Nanobody mutants against a thermonuclease family protein

The nanobody covered a largely helical surface of a bacterial thermonuclease family protein, where hydrophobic side chains lay among glutamates, glutamines and arginines. All structures here were computed rather than measured, as was every verdict on whether a mutation strengthened, weakened or preserved binding.

Target sequence: MDEFLYHYEARLVSVYDGDTIRVDLSLGFNIWQLNKPIRLYGIDTPELRGVEREQGLVVRDIVEQRLRQADRLIIETHKDSTGKYGRLLGTVHYRVAEQWHNLNQELLDEGLAAAYLE

Starting nanobody: QVQLVETGGGLVQAGGSLRLSCAASGSTSSLIFMGWFRQAPGKEREFVATINLRRGKPYYADSVKGRFTISRDNGKNMVYLQMHSLKPEDTAIYYCAAAEYDRAAGAFRFKYWGQGTQVTVSS

Structure prediction before any mutation:
Amino acid sequence: MDEFLYHYEARLVSVYDGDTIRVDLSLGFNIWQLNKPIRLYGIDTPELRGVEREQGLVVRDIVEQRLRQADRLIIETHKDSTGKYGRLLGTVHYRVAEQWHNLNQELLDEGLAAAYLE
Amino acid sequence: QVQLVETGGGLVQAGGSLRLSCAASGSTSSLIFMGWFRQAPGKEREFVATINLRRGKPYYADSVKGRFTISRDNGKNMVYLQMHSLKPEDTAIYYCAAAEYDRAAGAFRFKYWGQGTQVTVSS
């Protein structure tokens, strides 16, 4: 039963960096929250500034490419608390070729992100 | 302590091909990514391609996808960038880079860099 809660159809708006994206979230009944910032739950990716810039560019490009090819996007939101900067914490699920993928886990498994414990 | 040496740069006409090579020496067992960045005059350095050394998985910037192929030779600590269908906008200094996990940052970091090799694509 609980697996049907906290999962929202979404449309990609933009990718800011490897662990922060913006989406339009469907609330059902043709109601949408627009341009919502989503922080990828449980992971940390390199910053786009300073000494981390080069690795940050790599991860951002990968995230954008994967989410752009998806025909469906679902945000699994975590805990009702917002992140430190007022962003929703989420696991990003995307579908390509009728297969669902967990973006957060893929970035961890590929060495592109580190685990982030809160 | 890793040294990276690039070879294979040069002058080529638009539509042509080049192959860049990067040899890694030193304490290479800690490396998790090797790849290529490039910098054109007056621009910031940009990502081109990288390969996960443990999984063998390649990653490409959108601007080079389908035209460039990154590969590795595990036995020689070598990484190659095969470039096809070159365009004048590909003109840049190409830098080999290698990344380790940085415990202080909690992330991978391109810590080692080659001297760069010039690629010039004439129209």

Residues are numbered sequentially along each chain, without an antibody numbering scheme. At the start, the nanobody's framework and CDR3 met the target's helical stretch from Arg53 to Gln65, while CDR1 and CDR2 reached target Glu110, Gly111 and Leu112. Each mutant was made from, and compared with, the best design so far, called the baseline.

1. When N52K was applied in CDR2, binding was predicted to weaken sharply. Binder Asn52 had formed a hydrogen bond to the backbone of target Glu110, and with lysine there the nanobody could not be placed reliably. A backbone hydrogen bond demands a particular distance and angle, which the longer, charged side chain probably could not supply. The baseline kept Asn52.

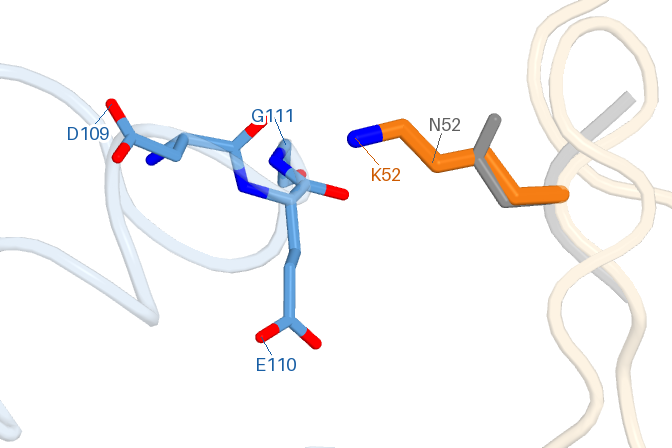
N52K laid onto the earlier design's pose, with the old side chain in gray, the new one in orange and target Asp109, Glu110 and Gly111 in blue. Only one of the repeated predictions is pictured each time, with dashes for its possible hydrogen bonds; the description keeps to bonds found in a majority of the models.

2. The next mutant combined F33L in CDR1 with F108Q in CDR3, and its modelled binding was far worse. Binder Phe33 had rested against target Gly111 and Leu112, and binder Phe108 against target Pro46, Gln55, Val59 and Leu112. No trustworthy complex emerged for the mutant. Removing both rings from around Leu112 plausibly stripped away hydrophobic packing, though the loss could not be assigned to either mutation. Neither was kept.

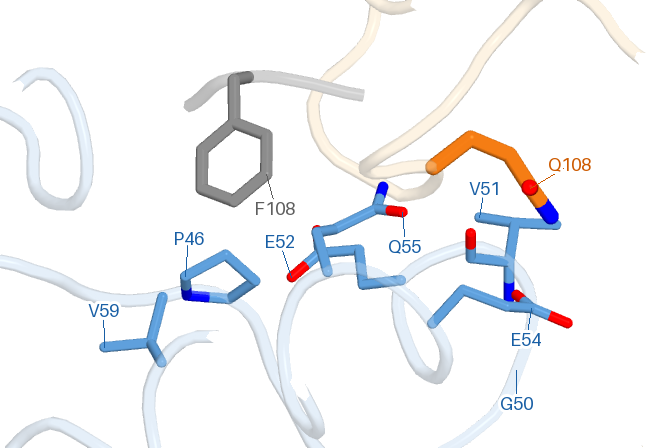
F108Q laid onto the earlier design's pose, near target Pro46, Gln55 and Val59.

3. R55K, in CDR2, improved predicted affinity for the target. Binder Arg55 had only grazed target Asp109 and Glu110, whereas Lys55 donated a hydrogen bond to the backbone of Asp109. The mutation preserved a positive charge beside these acidic residues, and the more compact amine may have reached the carbonyl more easily. Lys55 entered the baseline.

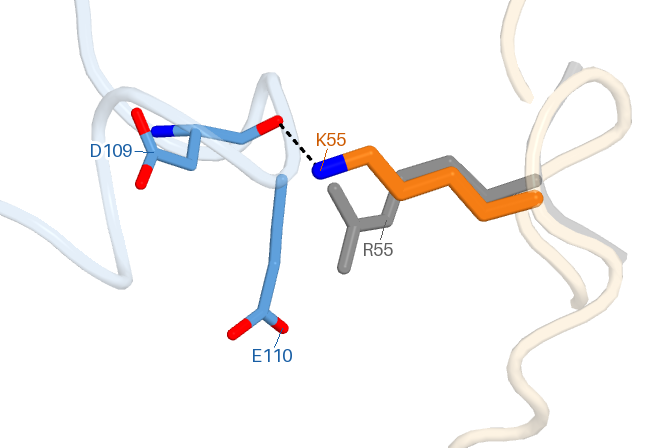
R55K beside target Asp109 and Glu110.

4. The computed grip of the Y59I mutant on the target loosened greatly. In CDR2, Tyr59 had laid its ring against target Ile62 and Leu112 while hydrogen bonding to target Glu110. With isoleucine, the nanobody's position became uncertain. Isoleucine is hydrophobic but lacks both the flat ring and the hydroxyl, so it probably suited this partly polar site poorly. Tyr59 stayed.

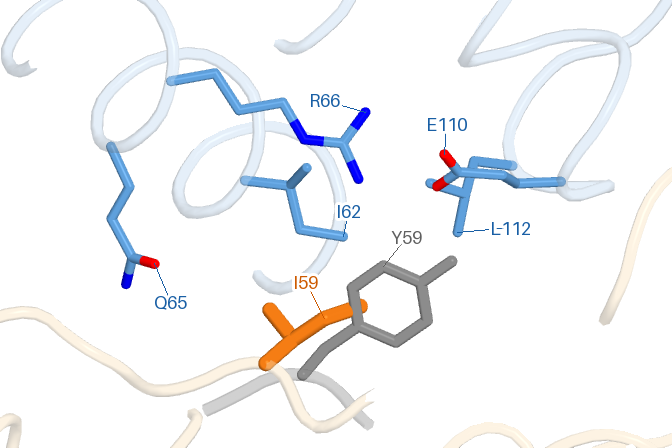
Y59I among target Ile62, Glu110 and Leu112.

5. Mutant A107F, modelled against the target, showed a gain in affinity. Ala107 in CDR3 had only brushed target Pro46, but Phe107 lay across the target's loop residues Asp44, Thr45, Pro46 and Ala114 and reached its Glu52. In exchange, binder Phe33 lost its contact with target Gly111, and binder Phe108 its contact with Pro46. The surface covered by the new ring apparently outweighed those losses, and Phe107 was carried forward.

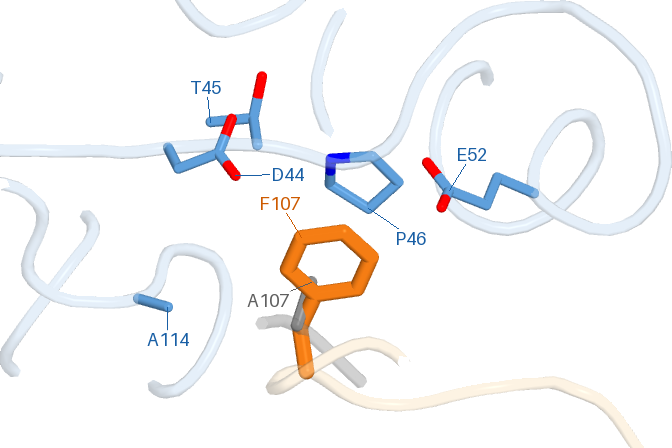
A107F with target Asp44, Thr45, Pro46, Glu52 and Ala114.

6. With T50W in CDR2 and F108Y in CDR3 applied together, binding was expected to weaken severely. Binder Thr50 had made only marginal contact with target Val58, while binder Phe108 had sat against target Gln55, Val59 and Leu112. The mutant had no dependable binding position. A bulky tryptophan might have crowded the helix, or the added hydroxyl might have been unwelcome among hydrophobic neighbours, but this mutant could not separate the two. Both were dropped.

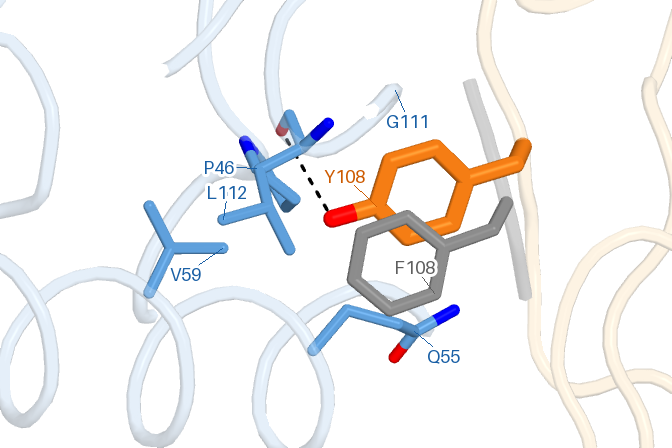
F108Y with target Pro46, Gln55, Val59 and Leu112.

7. G106W, in CDR3, weakened predicted affinity for the target. Binder Gly106 had scarcely reached target Ala114, and the much larger Trp106 did no more, so the contacts did not explain the result. One possibility was that the loop relied on glycine's backbone flexibility. Gly106 remained.

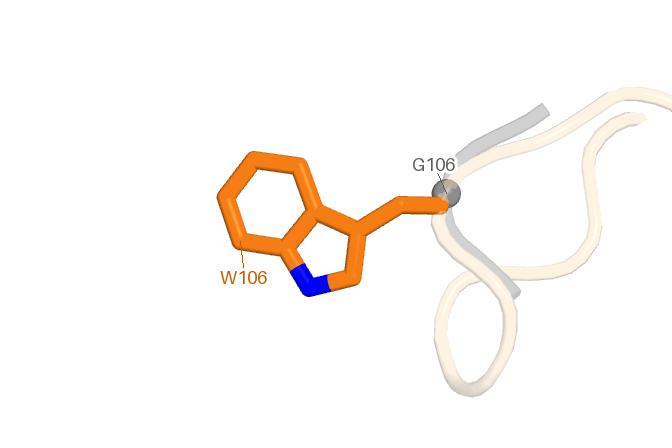
G106W, with no target residue close enough to be drawn.

8. The modelled hold of the mutant carrying K57S and F107L loosened markedly. Lys57 in CDR2 had leaned on target Glu110, although close to the like charge of target Arg66, and Ser57 made no lasting contact. In CDR3, Leu107 kept target Pro46 and Ala114 and added Ala113, but gave up Asp44, Thr45 and Glu52. Binder Tyr59 also came away from target Leu112, and binder Tyr60 and Lys65 lost their hydrogen bonds to target Gln65. Any relief of charge repulsion seemed small beside this wider disturbance, for which neither mutation could be singled out. The baseline was unchanged.

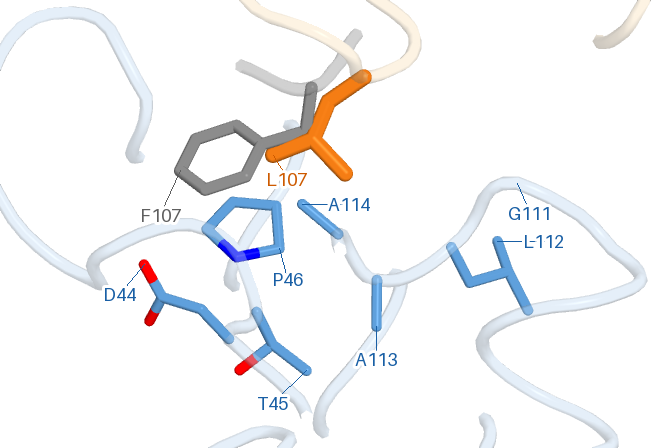
F107L near target Asp44, Thr45, Pro46, Ala113 and Ala114.

9. Mutant F107P showed a loss in computed affinity. Binder Pro107 touched target Leu112, Ala113 and Ala114, leaving behind target Asp44, Thr45, Pro46 and Glu52. Binder Phe108 gained a backbone hydrogen bond to target Gln55, but binder Arg45 lost a salt bridge to target Glu54. Like leucine, proline appeared unable to span the patch that the aromatic ring had covered, and it may also have reshaped CDR3. Phe107 was retained.

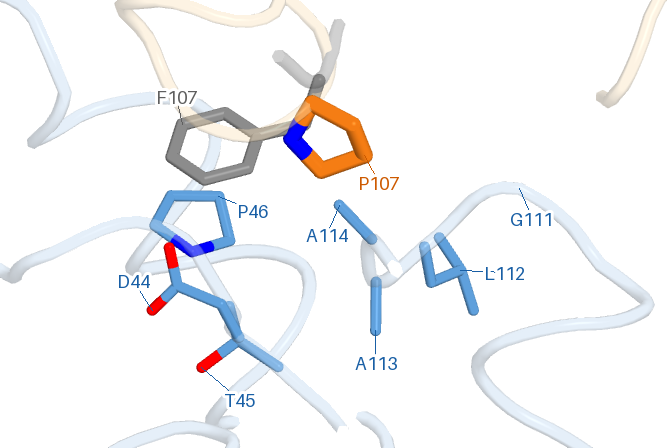
F107P near target Pro46, Leu112, Ala113 and Ala114.

10. When F33I was introduced in CDR1, binding was predicted to fall steeply. Binder Phe33 had been seated against target Leu112, and the isoleucine mutant gave no convincing complex. Because this mutation came alone, it suggested that hydrophobicity was not enough at this position, and that the ring's reach or flat shape mattered. The baseline kept Phe33.

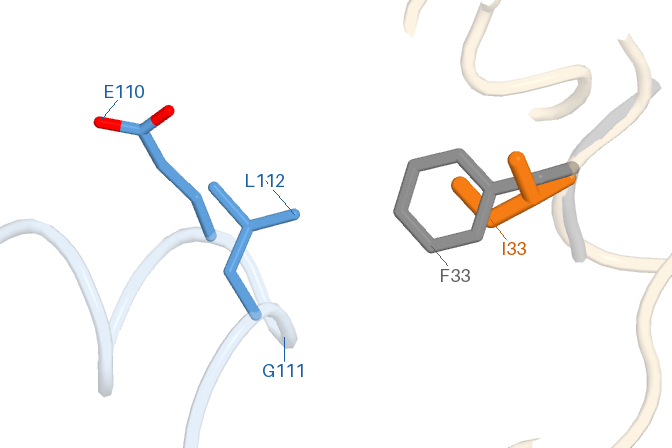
F33I laid onto the earlier design's pose, beside target Glu110, Gly111 and Leu112.

11. Next came S29F in CDR1 together with A105L in CDR3, and modelled binding improved. Binder position 29 made no consistent contact with the target as either serine or phenylalanine. Binder Ala105 had just skimmed target Glu52, whereas Leu105 settled against it. A glutamate's methylene groups can offer a surface to leucine, which made this the more visible explanation, although neither mutation was tested alone. Both joined the baseline.

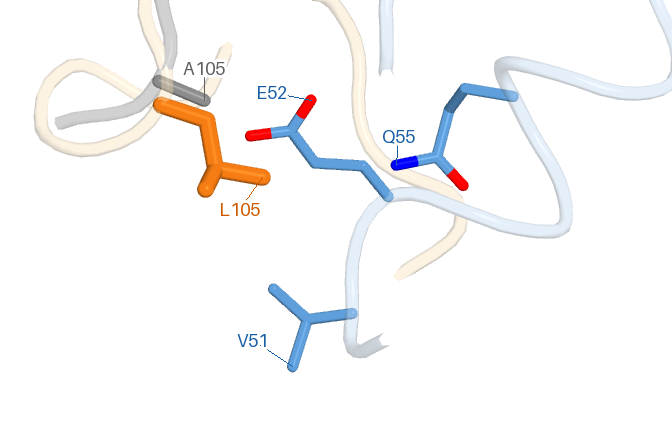
A105L with target Val51, Glu52 and Gln55.

12. G56D in CDR2 and R103D in CDR3 together left predicted affinity about as it was. Neither binder position engaged the target steadily before or after, although binder Lys55 gained contact with target Glu110. The added negative charge was presumably tolerated because it lay outside the contact surface. The mutations were not carried forward.

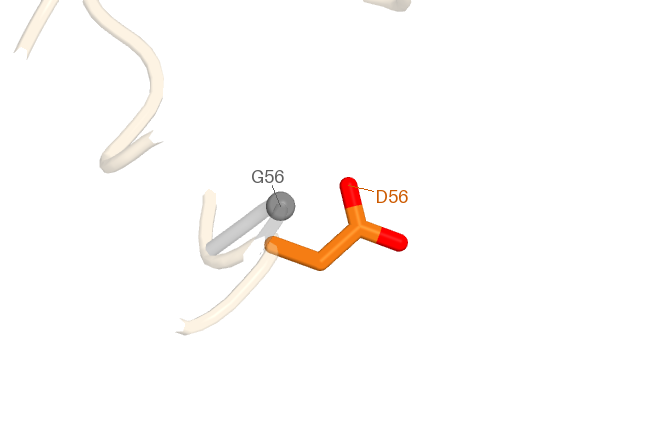
G56D, with no target residue near enough to be shown.

13. The predicted grip of the mutant with F33A and K55A slackened drastically. Binder Phe33 had lain against target Leu112, while binder Lys55 by this stage only lightly touched target Asp109. With both cut back to alanine, the nanobody's placement was unreliable. Loss of the ring would fit the earlier F33I result, but a contribution from K55A could not be excluded. Neither was kept.

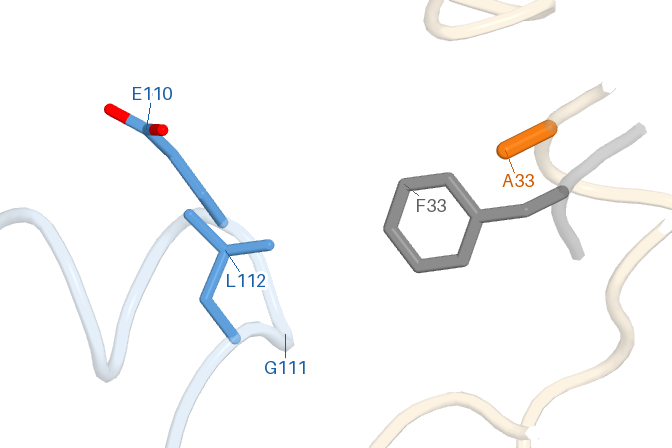
F33A beside target Glu110, Gly111 and Leu112.

14. Mutant Y59W, modelled against the target, showed a large loss in affinity. Binder Tyr59 had combined contact with target Ile62 and Leu112 with a hydrogen bond to target Glu110, and no credible arrangement was found with tryptophan. Since both a smaller aliphatic residue and a larger aromatic one had fared badly, the site seemed to call for tyrosine's particular size, its hydroxyl, or both. Tyr59 again stayed.

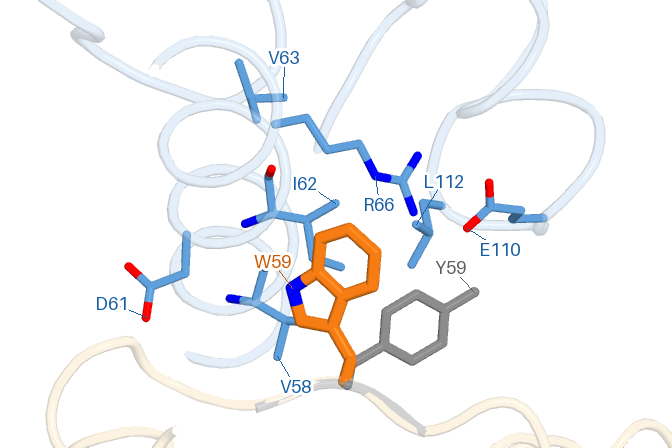
Y59W laid onto the earlier design's pose, among target Ile62, Arg66, Glu110 and Leu112.

15. When F108Y was applied alone, binding was expected to weaken. Binder Phe108 had nestled among target Gln55, Val59 and Leu112, but Tyr108 lay against target Gly111 instead. Binder Arg109 lost its contact with Gln55 and binder Phe110 its backbone hydrogen bond to the same residue, while binder Asp62 gained contact with target Gln65. The hydroxyl probably fitted poorly in this largely hydrophobic spot, displacing the ring and its CDR3 neighbours. The loss was milder than in mutant 6, hinting that T50W had added harm there. Phe108 was retained.

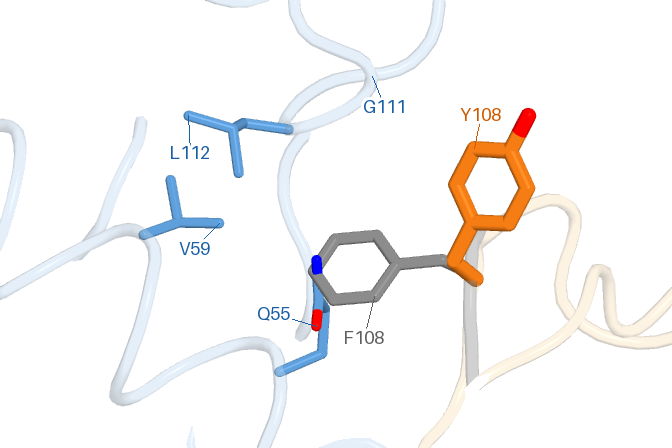
F108Y with target Gln55, Val59, Gly111 and Leu112.

The best design was mutant 11, which carried S29F, R55K, A105L and A107F. It was predicted to bind far better than the starting nanobody, and its interface was modelled with confidence.

Final nanobody: QVQLVETGGGLVQAGGSLRLSCAASGSTFSLIFMGWFRQAPGKEREFVATINLRKGKPYYADSVKGRFTISRDNGKNMVYLQMHSLKPEDTAIYYCAAAEYDRALGFFRFKYWGQGTQVTVSS

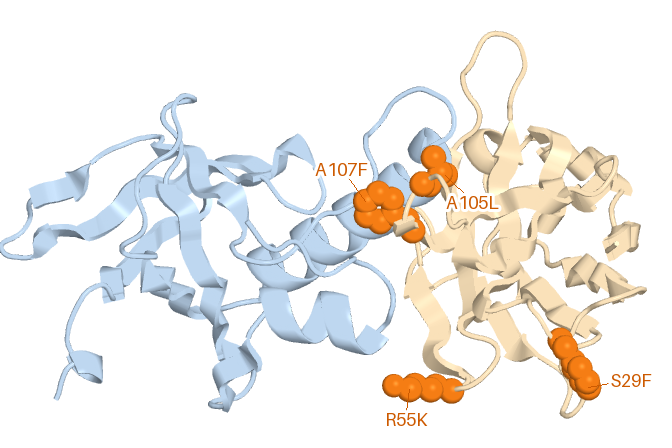
The whole final complex, with the target in pale blue, the binder in pale orange and the side chains that differ from the start as orange spheres.

Overall, the predictions favored a binder that surrounded target Leu112 with aromatic rings: phenylalanine at binder positions 33 and 108, and a tyrosine at 59 that also hydrogen bonded to target Glu110. They favored extending CDR3's coverage with Phe107 over target Asp44, Thr45, Pro46 and Ala114, and probably with Leu105 against target Glu52. In CDR2, lysine was preferred to arginine at 55 and asparagine to lysine at 52, although neither position's hydrogen bond persisted in the final model.

The rest of the modelled interface relied mostly on residues that were never varied. Binder Glu44 and Arg45 formed salt bridges with target Arg53 and Glu54, respectively. Binder Phe37, Phe47, Phe110 and Trp113 lined the helical surface around target Glu54 and Val58, and binder Tyr60 and Lys65 hydrogen bonded to target Gln65. The predictions argued against trading the rings at binder positions 33, 59 and 107 for smaller side chains, adding a hydroxyl at 108, or placing tryptophan at 59 or 106. They favored extra bulk mainly where it reached more of the target's surface.